Tuning a minibinder against a Bifidobacterium protein-tyrosine-phosphatase

The binder covers a mostly helical surface of a Bifidobacterium protein-tyrosine-phosphatase, where leucine, proline and tryptophan lie among polar and acidic side chains. Every structure and binding outcome described here comes from computation, and none from experiment.

Target sequence: MFSMRILFVCTGNVSRSAMAELLAPHFFSDDSLEFASAGTRGLHDHAISRDAADLMRRDRIDGAAIAAFRSRRITPSIASGADLILCFEERQRGDIVVESPLVARRTFLITDFANLCEAAKREGWIEGANVEERIGSVIDNAGLLRPQLPEAEDVADPQGRGMAAFVEAHNTIVRLFKRLAAALA

Starting binder sequence: SLLEEFKEIIKGETEEQREKAEAIFKKLLAGGDAADAAQELSKVLPKDVLTEVARFLKKLVKEGLVRNNS

The binder has 70 residues, so positions above 100 always belong to the target. On binder helix 3, A35, A38 and S42 rest against target G143, L144 and P147, respectively. On helix 4, T51 hydrogen-bonds to Q148, R55 forms a salt bridge with E123, and L57 meets L144. K58 lies against W125, L144 and N141, with a hydrogen bond to the last, while loop residue N68 hydrogen-bonds to the D140 backbone. Each variant is built from and compared with the reference, the best design so far.

K47Q+L57R, on helix 4, gives a large predicted loss. In the reference, K47 only grazes Q148, L149 and P150, while L57 sits against L144. The variant has no reliable bound structure. Placing a charge beside the target's leucine may be costly, but the mutations are not tested separately.

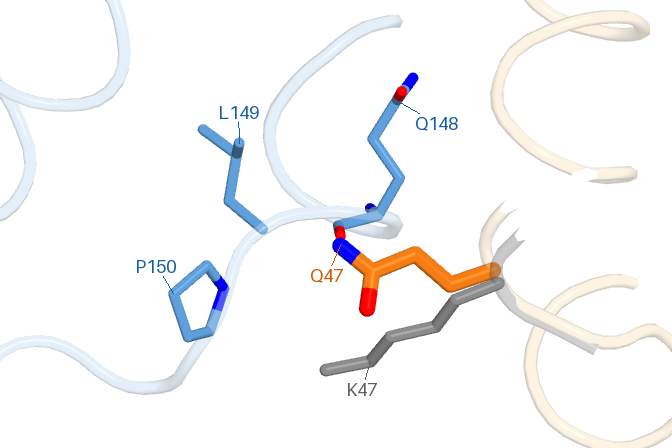
K47Q is overlaid on the reference pose near target Q148, L149 and P150, with the old side chain gray, the new one orange and target residues blue. In every panel, a dashed line is a polar contact in that particular model; the description keeps to bonds found in a majority of the models.

With A38L+T51A, computed binding goes up. L38 keeps alanine's contact with L144 and also reaches P147, which binder L50 now meets too. A51 gives up the hydrogen bond to Q148 and only brushes it. Added nonpolar packing plausibly outweighs that bond, though neither mutation can be credited alone. The pair is carried forward in the new reference.

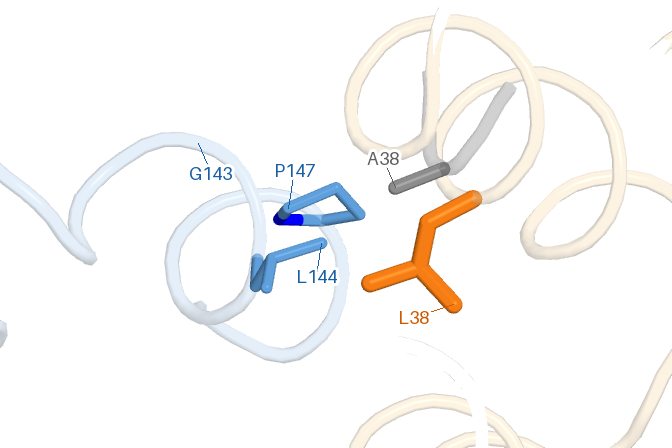
A38L is shown with target G143, L144 and P147.

K47I+L50F sends computed binding sharply down. K47 makes only a glancing contact with Q148, whereas L50 lies against both P147 and Q148. A rigid ring may fit poorly in place of leucine, but no dependable pose emerges to check this.

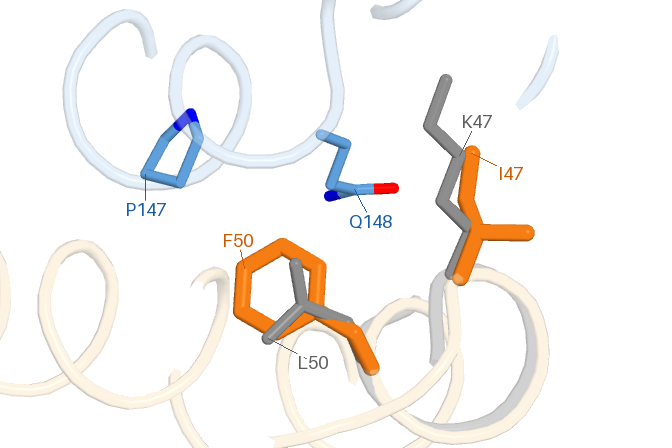
L50F and K47I are overlaid on the reference pose by target P147 and Q148.

R55H brings a predicted loss. Histidine touches and hydrogen-bonds to both E123 and W125, and binder A54 gains contact with W125, but the salt bridge to E123 is gone. Since histidine is mostly neutral, the result suggests that the charge pair is worth more than these replacements.

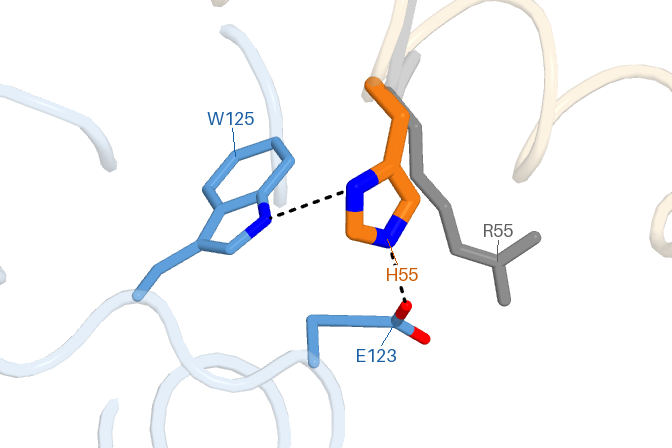
R55H appears beside target E123 and W125.

For A34M+A51Q, the predicted loss is large. A34 on helix 3 skims L144, and A51 on helix 4 skims Q148. Longer side chains might crowd these spots, although the variant cannot be placed on the target with confidence.

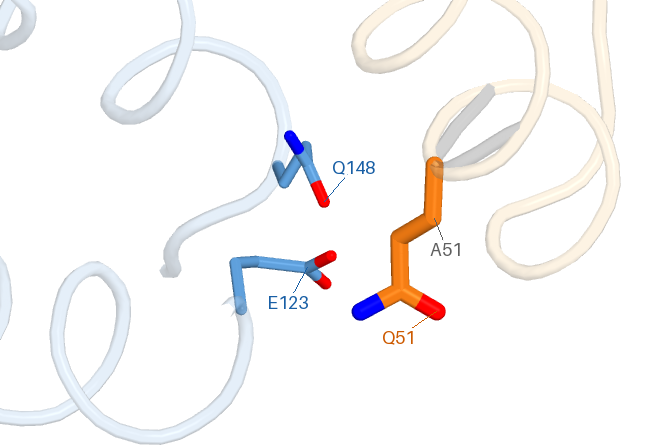
A51Q is laid onto the reference pose near target E123 and Q148.

Q39Y+S42I, on helix 3, also produces a large predicted loss. Q39 rests on P147, which S42 touches only lightly. Two bulkier residues may obstruct the approach to the proline, but their contacts are unknown because the modelled pose is uncertain.

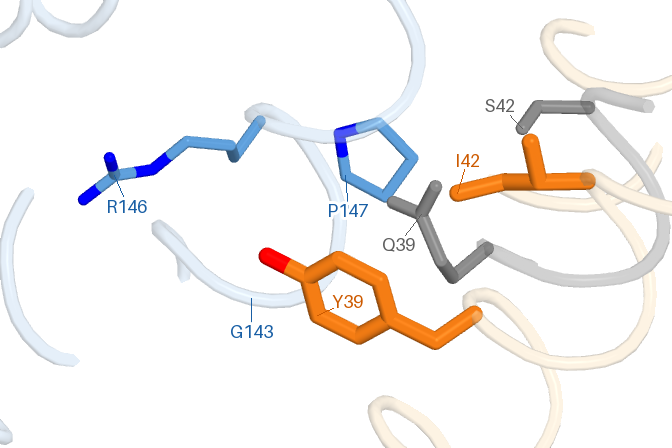
S42I and Q39Y are shown with target G143, R146 and P147.

With A34W+L50S, computed binding goes far down. A large ring replaces the alanine at the edge of L144, and a small polar group replaces the leucine covering P147 and Q148. With no trustworthy pose, crowding and lost packing are both possible causes.

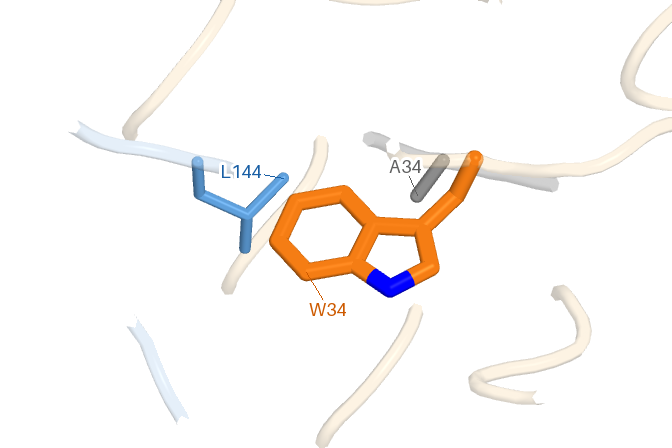
A34W is overlaid on the reference pose beside target L144.

A34I alone yields a large predicted loss. Isoleucine makes fuller contact with L144 than alanine does, so the contacts do not explain the result. Together with the methionine and tryptophan variants, it suggests that position 34 is best kept small.

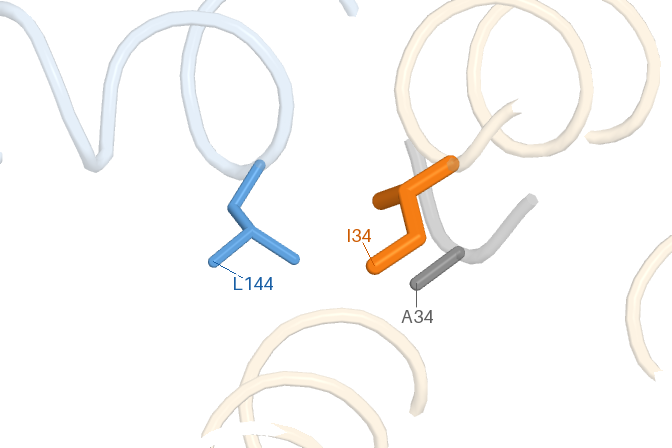
A34I is drawn next to target L144.

K58H, on helix 4, gives a predicted gain. In the current reference, lysine lies against W125 and hydrogen-bonds to N141. Histidine keeps the W125 contact and trades the bond for packing against L144, while binder K62 gains a salt bridge to E127. A compact ring may suit the space by the tryptophan and leucine better than a flexible, charged chain. H58 joins the reference.

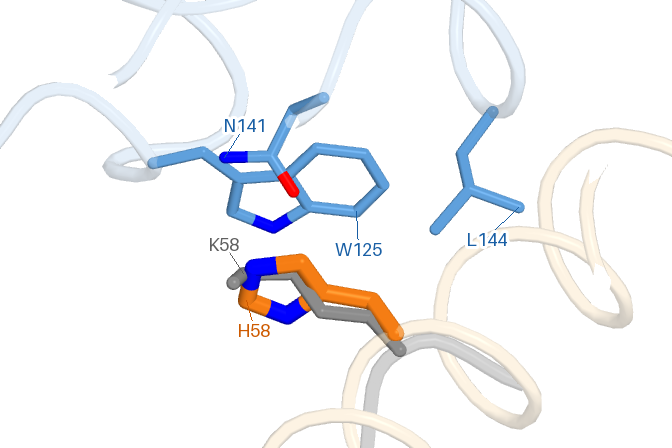
K58H is shown among target W125, N141 and L144.

A35S+D48H moves computed binding up. S35 sits against G143 as alanine does, and position 48 has no lasting target contact before or after. Elsewhere, binder N69 gains a hydrogen bond to the D140 backbone. That bond may help, but the local contacts do not reveal which mutation matters. Both enter the reference.

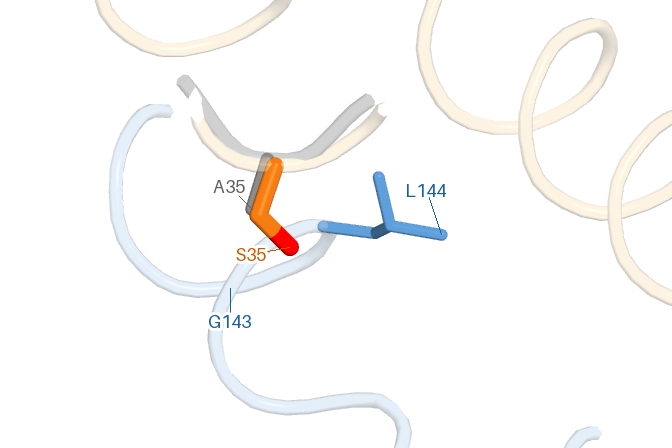
A35S appears with target G143 and L144.

H58A causes a large predicted loss. Alanine still meets W125 but no longer L144, and the binder shifts. A54 moves against P147 and Q148, and R55 against Q148, while packing is lost between S35 and G143, L38 and P147, and R55 and E123. Position 58 seems to need enough bulk to hold both helices in place.

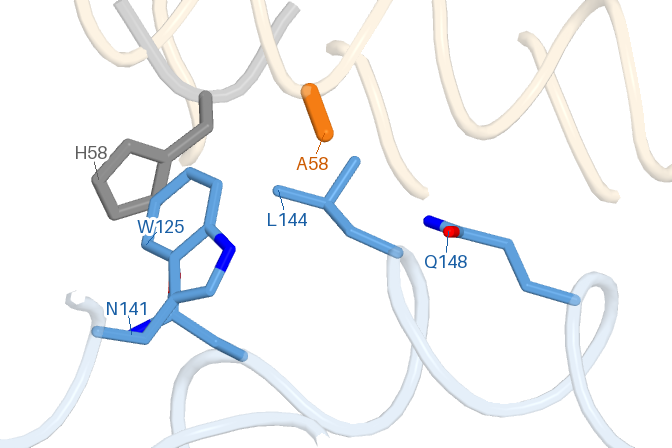
H58A is drawn with target W125, N141, L144 and Q148.

R55W+N68Y takes computed binding steeply down. The pair replaces the arginine bridging to E123 and the asparagine bonded to the D140 backbone, and no credible pose results. Losing the charge probably contributes, as with R55H, but the tyrosine's share is unknown.

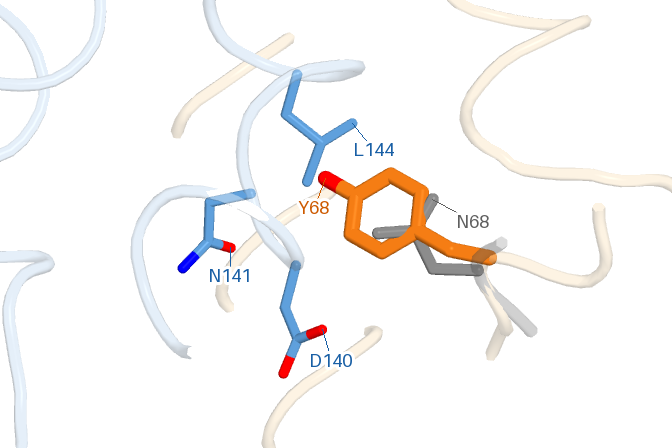
N68Y is laid onto the reference pose near target D140, N141 and L144.

L50S+L57V results in a large predicted loss. S50 lets go of P147, and the shorter V57 scarcely reaches L144. Binder N68 gains contact with L144, but L38 leaves P147 and N69 loses its backbone bond. Shortening both leucines appears to loosen the nonpolar center of the interface.

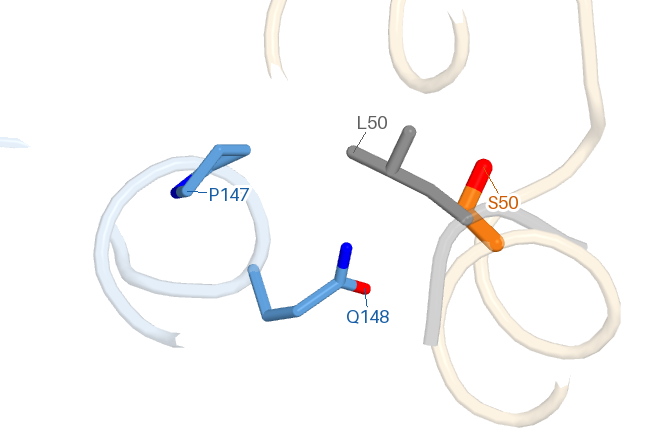
L50S is shown near target P147 and Q148.

L38F+L57W leaves computed binding essentially unchanged. F38 keeps L144 and P147 and adds Q148, but W57 only brushes L144, and L50 loses its contact with P147. These effects may cancel, and the reference retains its leucines.

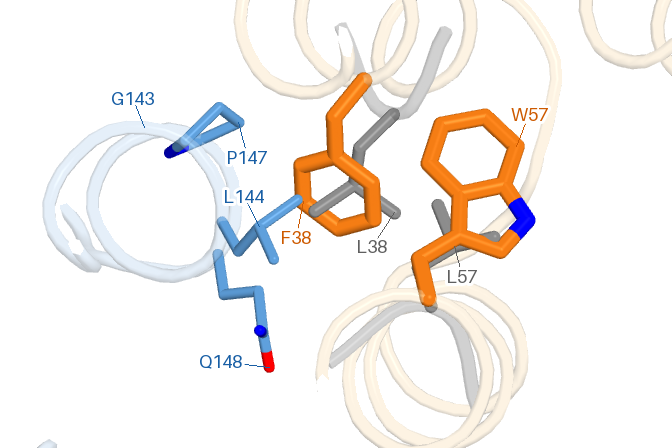
L38F and L57W appear with target G143, L144, P147 and Q148.

N68K+N69Y, in the binder's loop, gives a large predicted loss. K68 exchanges the D140 backbone bond for a hydrogen bond to N141 and contact with L144. Y69 keeps asparagine's R105 contact and D140 backbone bond, adding packing against D140 and a bond to the G143 backbone. These richer contacts do not explain the drop, though the original bond from N68 may be hard to replace.

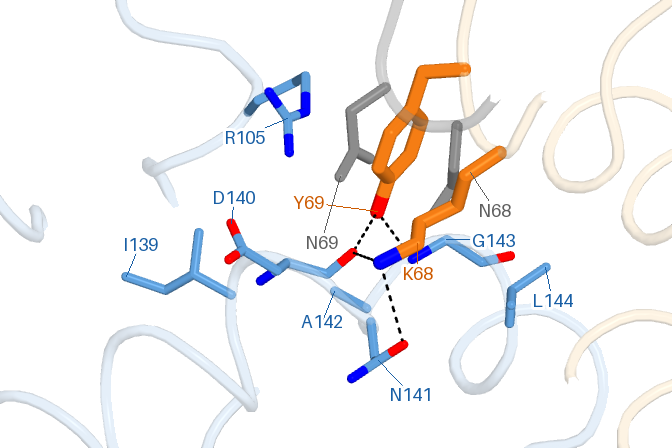
N69Y and N68K are shown with target residues including R105, D140, N141, G143 and L144.

Under S35E+L50F, computed binding goes down heavily. S35 normally lies against G143, and L50 against P147, but the variant's placement is unresolved. Glycine allows a close approach that may leave little room for glutamate. However, L50F also appears in an earlier large loss and could be responsible.

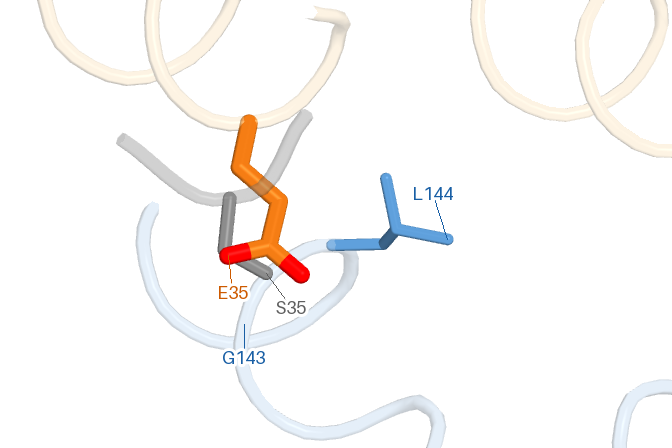
S35E is overlaid on the reference pose by target G143 and L144.

K47R+R55K leads to a predicted loss. Position 47 remains at the fringe, skimming P147, Q148 and L149 with either residue. K55 keeps the positive charge but loses the salt bridge, only grazing E123 and W125. Arginine's reach and broad charged tip may matter here, although the pair does not isolate that effect.

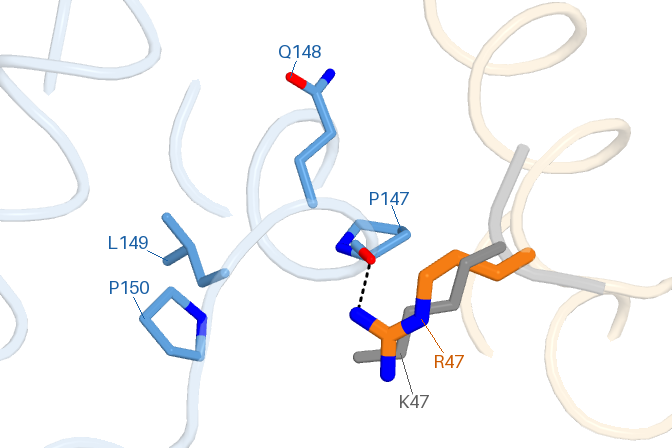
K47R is drawn with target P147, Q148, L149 and P150.

The best design overall carries A35S+A38L+D48H+T51A+K58H, with a large predicted gain over the start and a confidently modelled interface.

Final binder sequence: SLLEEFKEIIKGETEEQREKAEAIFKKLLAGGDASDALQELSKVLPKHVLAEVARFLHKLVKEGLVRNNS

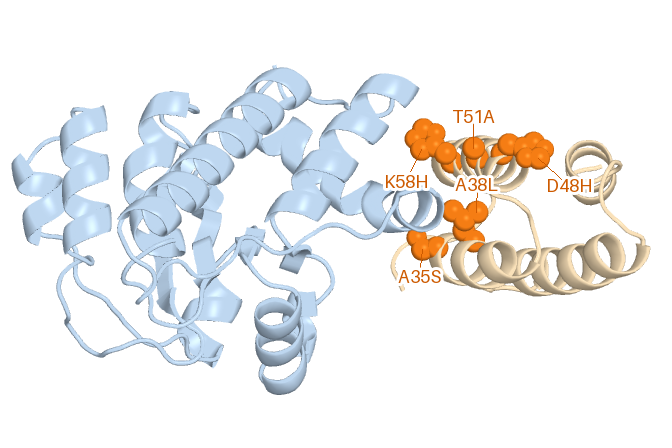
The final complex shows the target in pale blue and the binder in pale orange, with side chains that differ from the start as orange spheres.

The predictions favor a binder that covers target L144 and P147 with nonpolar side chains, here leucines at 38, 50 and 57. Larger aromatics at 38 and 57 together offer no advantage. Around that center, they favor a small residue at 35 against G143, histidine at 58 against W125 and L144, and arginine at 55 paired with E123. The favored design also pairs K62 with E127 and holds the D140 backbone through asparagines 68 and 69.

The clearest things to avoid are enlarging A34, cutting position 58 down to alanine, and giving up the salt bridge at 55. Paired mutations also argue, less directly, against replacing L50, making position 57 smaller or charged, adding bulk at 39 and 42, and exchanging the loop asparagines. On this surface, extra contacts alone do not assure a predicted gain.